The target is the phage DNA packaging protein Nu1, a terminase subunit, from Rhodospirillales.

Target sequence: MATQQEVGKHLDLTDRSIRELLDKGVLPNARRGALDLDACRLAYIRHLREVAAGRALGPGGDDLTAERARLAREQADHYALRNAALRLDLLPRADITRAVTAAFQIVRDRFTALPARLSGPLARLTDPAEVRRRLDDAVQAVLVELAEERVIATAEDRADAA

Starting minibinder sequence: STSEEIYDFLQEKFDEMGEGPFTLSDFMELMDLGEEFLLEKIEELGSDEVTISEARQIAEGFQVLVFFLLYQFRENN

Predicted complex (target, then binder):
Amino acid sequence: MATQQEVGKHLDLTDRSIRELLDKGVLPNARRGALDLDACRLAYIRHLREVAAGRALGPGGDDLTAERARLAREQADHYALRNAALRLDLLPRADITRAVTAAFQIVRDRFTALPARLSGPLARLTDPAEVRRRLDDAVQAVLVELAEERVIATAEDRADAA
Amino acid sequence: STSEEIYDFLQEKFDEMGEGPFTLSDFMELMDLGEEFLLEKIEELGSDEVTISEARQIAEGFQVLVFFLLYQFRENN
């Protein structure tokens, strides 16, 4: 069990940040104020995932981005539950490699295509802030799509993709 | 866990990039490093066949990678 200061050192956060995360309910708060370092680490990682995906209302969070992140998480939970409902079957390791590689290749293709796709629309803009916003929106859209990719393929999904 | 391992790896690589501006090229590089790390974790499974549980751990690692990139993009842009 650990103090707020020890958790802060472990997570590289200030005592103020730890108190804020406890007040928000992000970090588990143990009885009598003692904290579980491992539980706090896991909760903080989960919180970072939610903030990065826009699901948690951090400073300046976008509600539309948060809805997309929540949907992606629900989709991942759905596929995990579906796979658990099937009997344990072995999957070819090469299929997992292929699925991961394919997901990243799609994202790379979209990032590589951004200059060509955005050059026309951006050339019609004169406000640097608007140009920055369009670029940020485009990059975020690509990353959100990556978060929605199904990395685990079932035999049924694999057969359909062949 | 694969999720903890890829998070720690990406954090280390992000810190190595220094404190300068973070560009799209930097995010692409982190993505490439993260993919390489995740592919190595798949190779470390050792068998030509893997269980659904093992595949789920890889998928969770993939999700952590993507969320790390989203987080860093929002914090630095």
């Amino acid at each position: 069990m650990a103090t707020q200061q020890e958790v802060g050192k472990h997570l590289d956060l200030t005592d103020r940040s730890i108190r804020e995360l406890l007040d928000k309910g992000v970090l588990p708060n143990a009885r009598r104020g003692a904290l579980d370092l491992d539980a706090c680490r896991l909760a903080y990682i989960r919180h970072l995932r939610e903030v990065a995906a826009g699901r948690a209302l951090g400073p300046g969070g976008d509600d539309l981005t948060a809805e997309r992140a929540r949907l992606a998480r629900e989709q991942a939970d759905h596929y995990a539950l579906r796979n658990a409902a099937l009997r344990l079957d072995l999957l070819p390791r090469a299929d997992i490699t292929r699925a991961v590689t394919a997901a990243f290749q799609i994202v790379r293709d979209r990032f590589t295509a951004l200059p060509a796709r955005l050059s026309g629309p951006l050339a019609r803009l004169t406000d640097p802030a608007e140009v920055r916003r369009r670029l940020d929106d485009a990059v975020q859209a690509v990353l959100v799509e990556l978060a929605e990719e199904r990395v685990i393929a079932t035999a049924e999904d694999r057969a359909d993709a062949a | 866990s694969t999720s903890e391992e890829i998070y720690d790896f990406l954090q280390e690589k992000f810190d190595e990039m220094g404190e300068g501006p973070f560009t799209l090229s930097d995010f692409m590089e982190l993505m490439d490093l993260g993919e390489e790390f995740l592919l190595e974790k798949i190779e470390e499974l050792g068998s030509d066949e893997v269980t659904i549980s093992e595949a789920r751990q890889i998928a969770e690692g993939f999700q952590v990678l993507v969320f790390f990139l989203l987080y860093q993009f929002r914090e630095n842009n």

Every gain, loss and unchanged result described here, like every structure, is computed rather than measured.

Does the binder mutant Glu35→Ile lose affinity for the target? Yes, it is predicted to lose affinity. In the binder's second helix, Glu35 rests against target Phe104 and forms a salt bridge with target Arg108. Isoleucine keeps the Phe104 contact but cannot pair with arginine, which probably contributes to the loss. Binder Phe62 and Leu65 also lose contact with Phe104. The starting design remains the parent, meaning the best design so far.

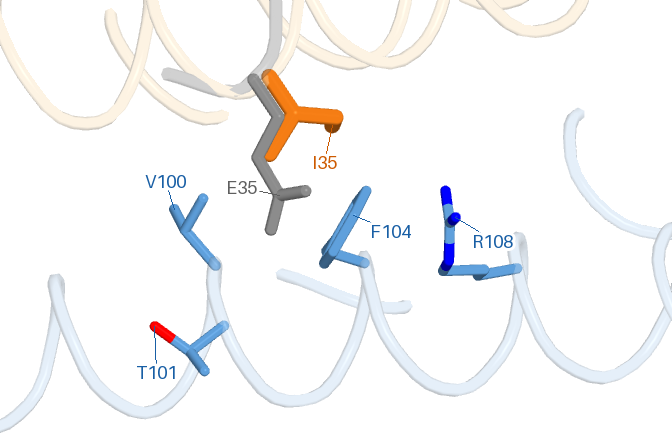
Glu35→Ile, with the old side chain in gray, the new one in orange, and target Val100, Thr101, Phe104 and Arg108 in blue. Dashes in these pictures mark polar contacts in a single prediction; the text goes by what most predictions agree on, which may be fewer bonds.

Does the Glu43→Asp/Asp48→Ile mutant bind more tightly than the parent? No, it is modelled to bind about as tightly. Aspartate at 43 preserves a salt bridge with target Arg93. Isoleucine at loop position 48 gives up its salt bridge to that arginine but keeps the hydrogen bond between their backbones, so the charge at 48 appears dispensable here. Neither substitution is kept.

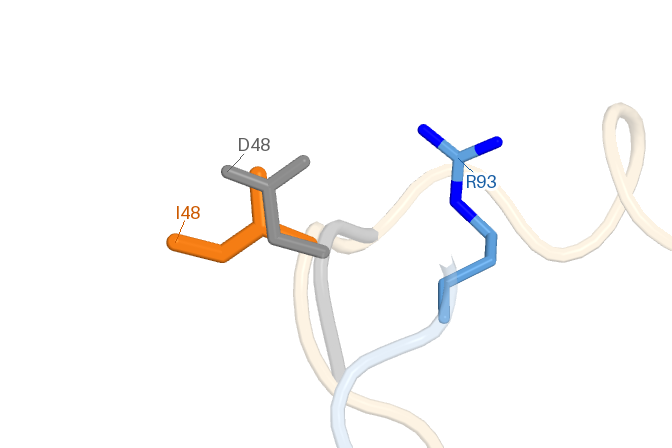
Asp48→Ile beside target Arg93.

True or false: compared with the parent, Leu24→Ser changes binding very little. True, according to the prediction. Leu24, in the second helix, lies against target Phe111, whereas the small, polar serine has no lasting contact with the target. This hydrophobic contact seems to add little, and the parent is unchanged.

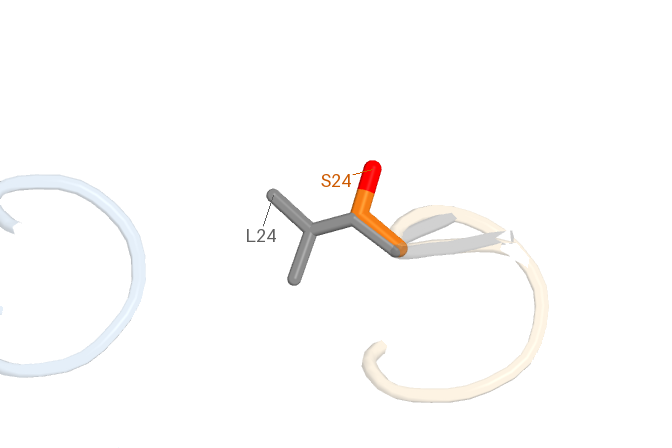
Leu24→Ser, with the old binder superimposed on the new pose.

Does binding rise after Arg56→Glu? No, predicted binding stays flat. Arg56, in the binder's third helix, has no stable target partner in this parent. Glutamate reaches target Thr154, and a salt bridge appears between binder Glu49 and target Arg87, but the added contacts bring no clear benefit. The substitution is set aside.

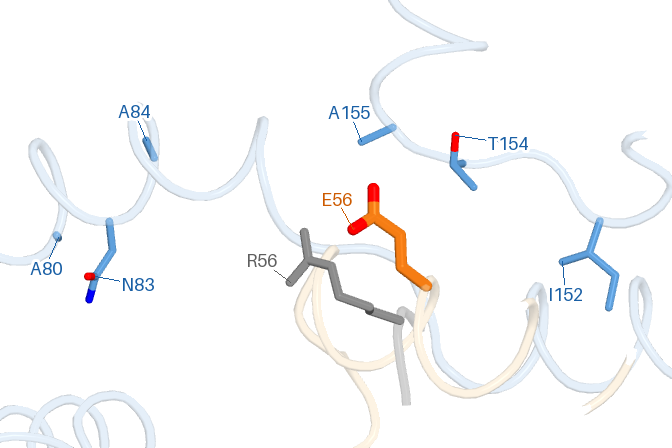
Arg56→Glu among target residues including Ile152, Thr154 and Ala155.

Would you call Phe67→Asp a gain or a loss for binding? Seemingly a gain, as computed. Both side chains at this third-helix position only graze target Ala147, so direct contacts do not explain the result. The benefit may be indirect: binder Arg56 now forms a salt bridge with target Glu156, binder Gln63 hydrogen-bonds to the backbone of target Ala147, and binder Leu70 meets target Val144. This mutant becomes the parent.

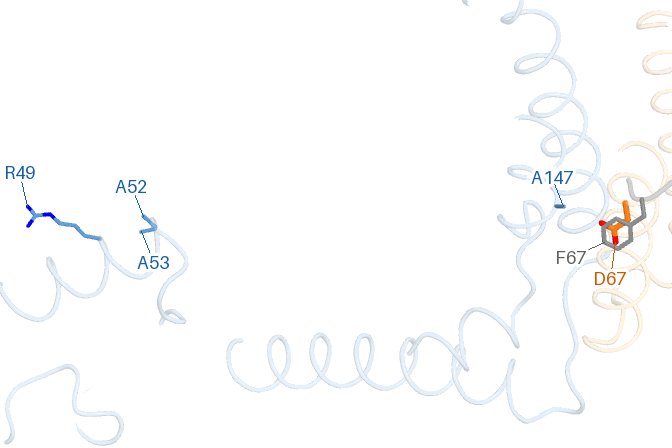
Phe67→Asp with target Arg49, Ala52, Ala53 and Ala147.

Does the Arg56→Asp mutant lose affinity? No, it gains predicted affinity. The salt bridge to target Glu156 goes, but aspartate settles against target Thr154 and hydrogen-bonds to the backbone of target Ala155. Nearby, binder Glu60 gains a salt bridge with target Arg150. A short carboxylate may suit this stretch of backbone better than glutamate, which made no such hydrogen bond, although it was tested in a different parent. Asp56 is carried forward with Asp67.

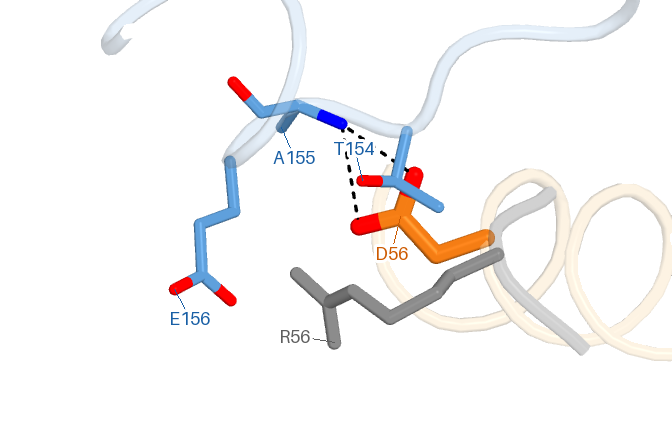
Arg56→Asp beside target Thr154, Ala155 and Glu156.

Does the Glu35→Phe mutant hold the target more tightly than the parent does? No, it is expected to bind less tightly. The ring spreads across target Val100, Thr101 and Phe104, but the salt bridge to target Arg108 disappears. Broader nonpolar contact apparently fails to make up for the missing polar interaction, and Glu35 stays.

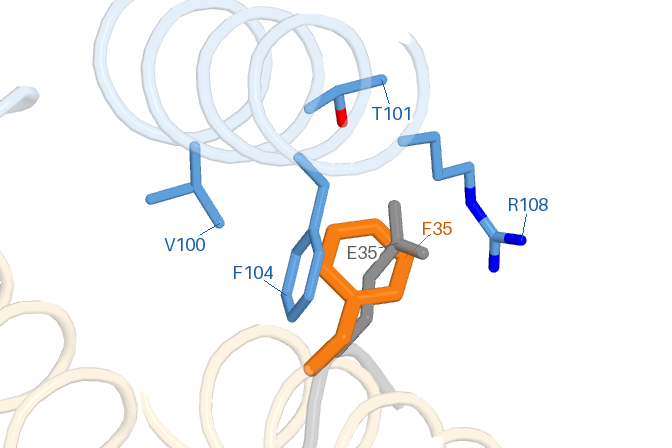
Glu35→Phe with target Val100, Thr101, Phe104 and Arg108.

True or false: Phe27→Gln/Gln63→Phe makes little difference to binding. False; predicted binding deteriorates sharply. In the second helix, Phe27 sits against target Phe111 and Leu143, which glutamine only brushes. In the third helix, Gln63 contacts target Arg150 and hydrogen-bonds to the backbone of target Ala147, a bond that a phenylalanine side chain cannot make. Binder Glu60 also loses its salt bridge to Arg150. Either substitution or both could be responsible, and neither is kept.

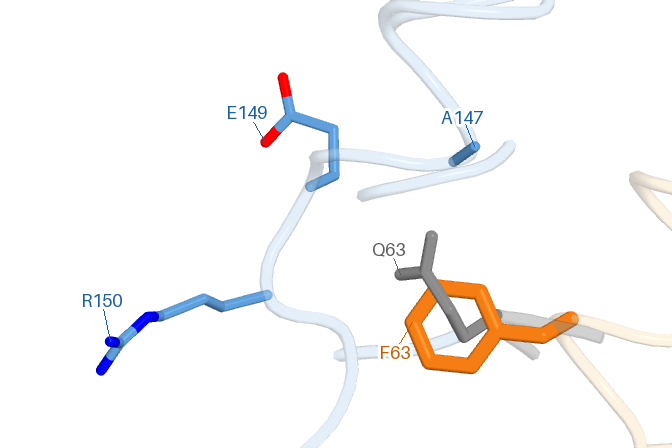
Gln63→Phe near target Ala147, Glu149 and Arg150.

Does binding rise after Phe62→Leu? No, it is predicted to fall steeply. From the third helix, Phe62 spans Ala103, Phe104 and Val107 on a target helix and Val151 and Ile152 on a target loop. Leucine is also hydrophobic but no longer reaches Ala103 or Val107, and binder Asp56 loses its hold on target Thr154 and Ala155. The site seems to need the ring's size and shape, so the parent stands.

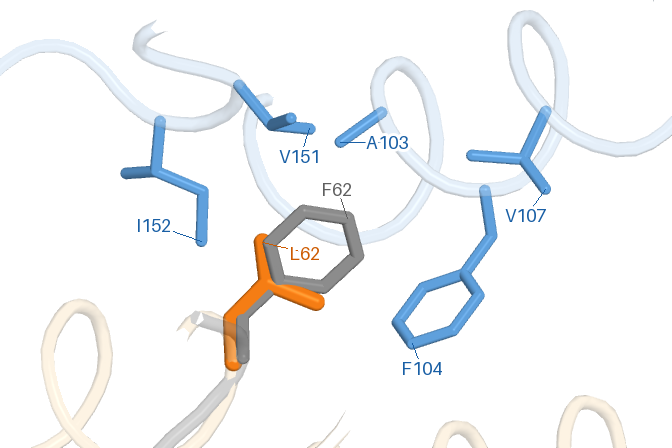
Phe62→Leu among target Ala103, Phe104, Val107, Val151 and Ile152.

In your view, is Glu49→Trp a gain or a loss? Seemingly neither; the prediction is a wash. On the binder's strand, Glu49 touches target Leu90, and tryptophan extends that contact to target Leu91 and Pro92. Covering more of the target strand from here offers no evident advantage, and the substitution is dropped.

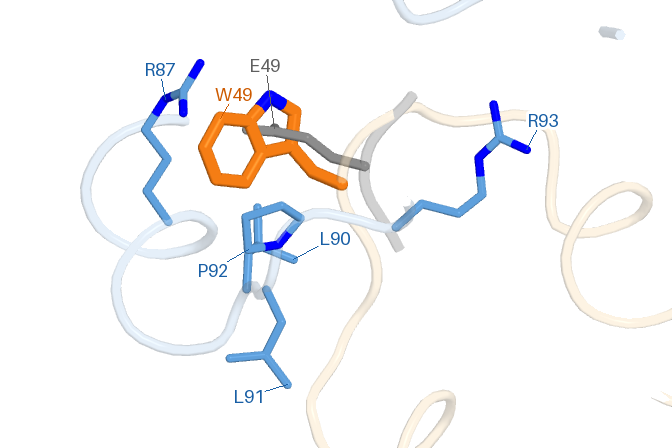
Glu49→Trp with target Arg87, Leu90, Leu91, Pro92 and Arg93.

Does the Glu35→Tyr/Phe62→Ala mutant lose affinity? Yes, the computed loss is large. Tyrosine hydrogen-bonds to target Thr101 and lies against target Val100, Phe104 and Arg108, but forms no salt bridge. Alanine at 62 keeps contact with target Phe104 and Ile152 while losing Ala103, Val107 and Val151. Both positions are sensitive when changed alone, so the loss cannot be assigned to just one. The parent is retained.

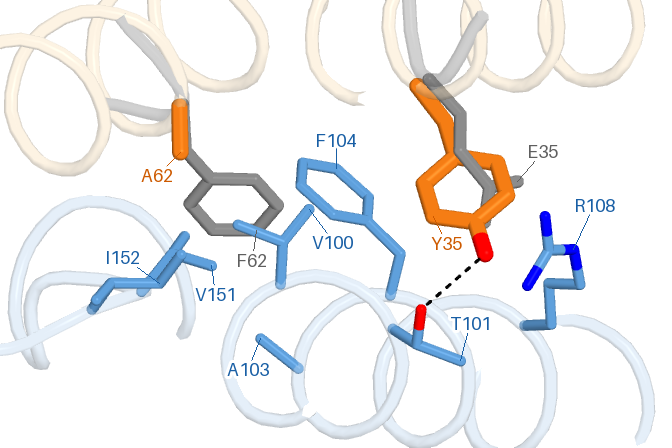
Glu35→Tyr/Phe62→Ala with target residues including Thr101, Phe104, Arg108 and Ile152.

Does the Phe62→Glu mutant bind more tightly than the parent? No, it is modelled to bind less tightly. Glutamate touches target Phe104 and Val151 but loses Ala103, Val107 and Ile152, again suggesting that the ring fills this nonpolar site best. The contacts do not explain why a charged residue costs less here than leucine. Phe62 stays.

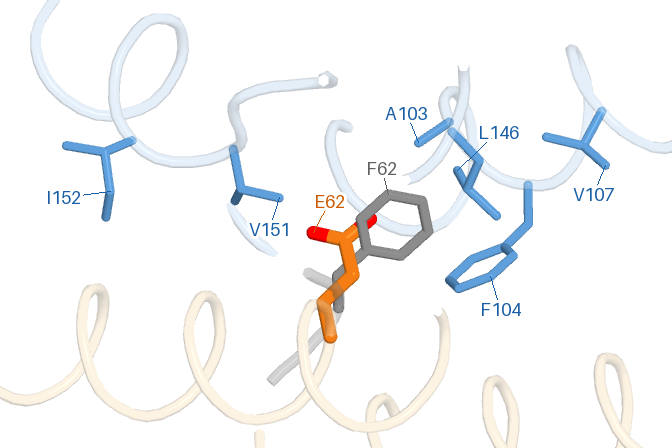
Phe62→Glu among target Ala103, Phe104, Val107, Leu146, Val151 and Ile152.

True or false: Glu35→Ile/Val50→Leu leaves binding close to the parent's. False; predicted binding is far weaker. Isoleucine at 35 contacts target Val100 and Phe104 but again forfeits the salt bridge to target Arg108. On the binder's strand, leucine keeps the backbone hydrogen bond with target Leu91, while its side chain trades contact with Leu91 for target Ile96. The loss is larger than with Glu35→Ile alone, but the parents differ, so leucine's share is uncertain. Both substitutions are discarded.

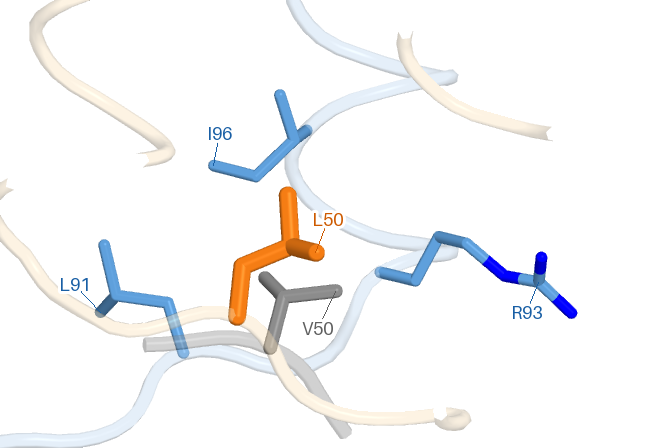
Val50→Leu beside target Leu91, Arg93 and Ile96.

Does binding rise after Glu35→Gln? No, it is predicted to stay level. Glutamine still rests on target Phe104 and replaces the salt bridge to target Arg108 with a hydrogen bond. Set beside the isoleucine and phenylalanine results, this suggests that a polar link to Arg108 matters more than a negative charge. The parent keeps Glu35.

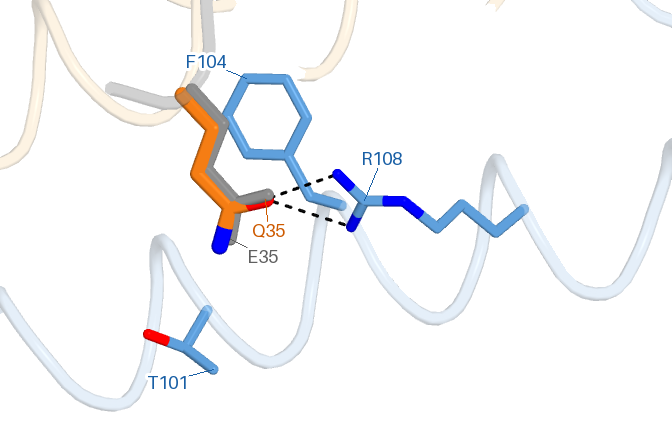
Glu35→Gln with target Thr101, Phe104 and Arg108.

Would you judge Met31→Thr/Val50→Ile a gain or a loss? Seemingly a gain in predicted binding. In the second helix, threonine keeps methionine's contact with target Phe104 but gives up target Val107 and Arg108. Isoleucine at 50 preserves the backbone hydrogen bond with target Leu91 and the contacts with target Leu91 and Arg93, and adds target Ile96. Branched at the beta carbon like valine, it suits a strand while offering more nonpolar surface. That may help, but neither substitution is tested alone, and both pass into the new parent.

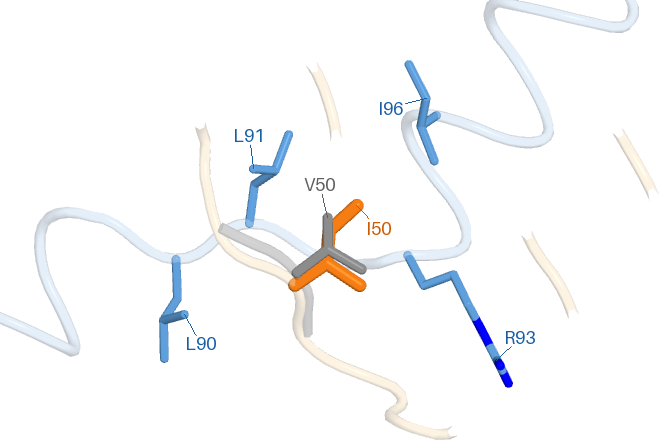
Val50→Ile with target Leu90, Leu91, Arg93 and Ile96.

Does the Ser25→Asp/Glu49→Tyr mutant lose affinity? No, computed affinity is preserved. Neither serine nor aspartate at 25, in the second helix, engages the target consistently. Glu49 only skims the target strand in this parent, whereas tyrosine lies against target Leu81, Leu90 and Pro92. As with tryptophan, the extra aromatic contact brings no apparent reward, and the pair is not kept.

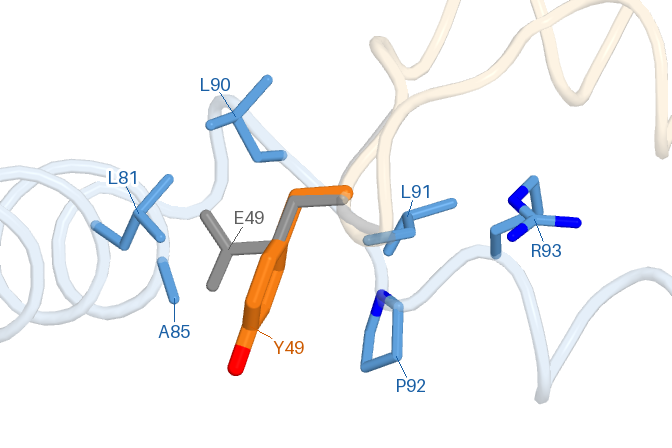
Glu49→Tyr with target residues including Leu81, Leu90 and Pro92.

The best design overall carries Met31→Thr/Val50→Ile/Arg56→Asp/Phe67→Asp. It is predicted to bind far better than the starting design, and its interface is modelled with confidence.

Final sequence: STSEEIYDFLQEKFDEMGEGPFTLSDFMELTDLGEEFLLEKIEELGSDEITISEADQIAEGFQVLVDFLLYQFRENN

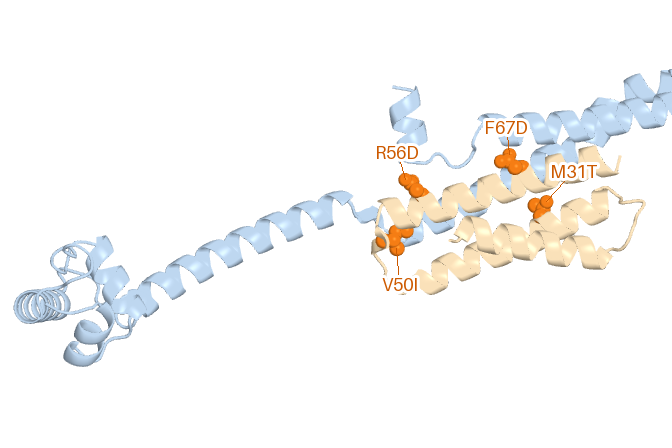
The whole final complex, with the target in pale blue, the binder in pale orange and the side chains that differ from the start as orange spheres.

Against this target, the predictions favor a binder that covers the hydrophobic surface around target Phe104 and makes specific polar contacts at its edges. The clearest preference is for phenylalanine at binder position 62, bridging the target's helix and its loop at Val151 and Ile152. Binder position 35 does best with glutamate or glutamine, which can touch Phe104 while bonding to target Arg108. Position 50 pairs with the backbone of target Leu91 and appears to suit a beta-branched hydrophobic residue, with isoleucine favored in combination with threonine at 31.

Along the binder's third helix, the predictions favor aspartate at 56, where it reaches the backbone of target Ala155, and aspartate over phenylalanine at 67, which hardly meets the target. They argue against leucine, glutamate or probably alanine at 62, against nonpolar residues at 35, and against exchanging binder Phe27 and Gln63 for each other. Binder positions 24, 25, 43, 48 and 49 tolerate the substitutions tried, and the aromatic residues at 49 show that touching more of the target does not by itself raise predicted affinity.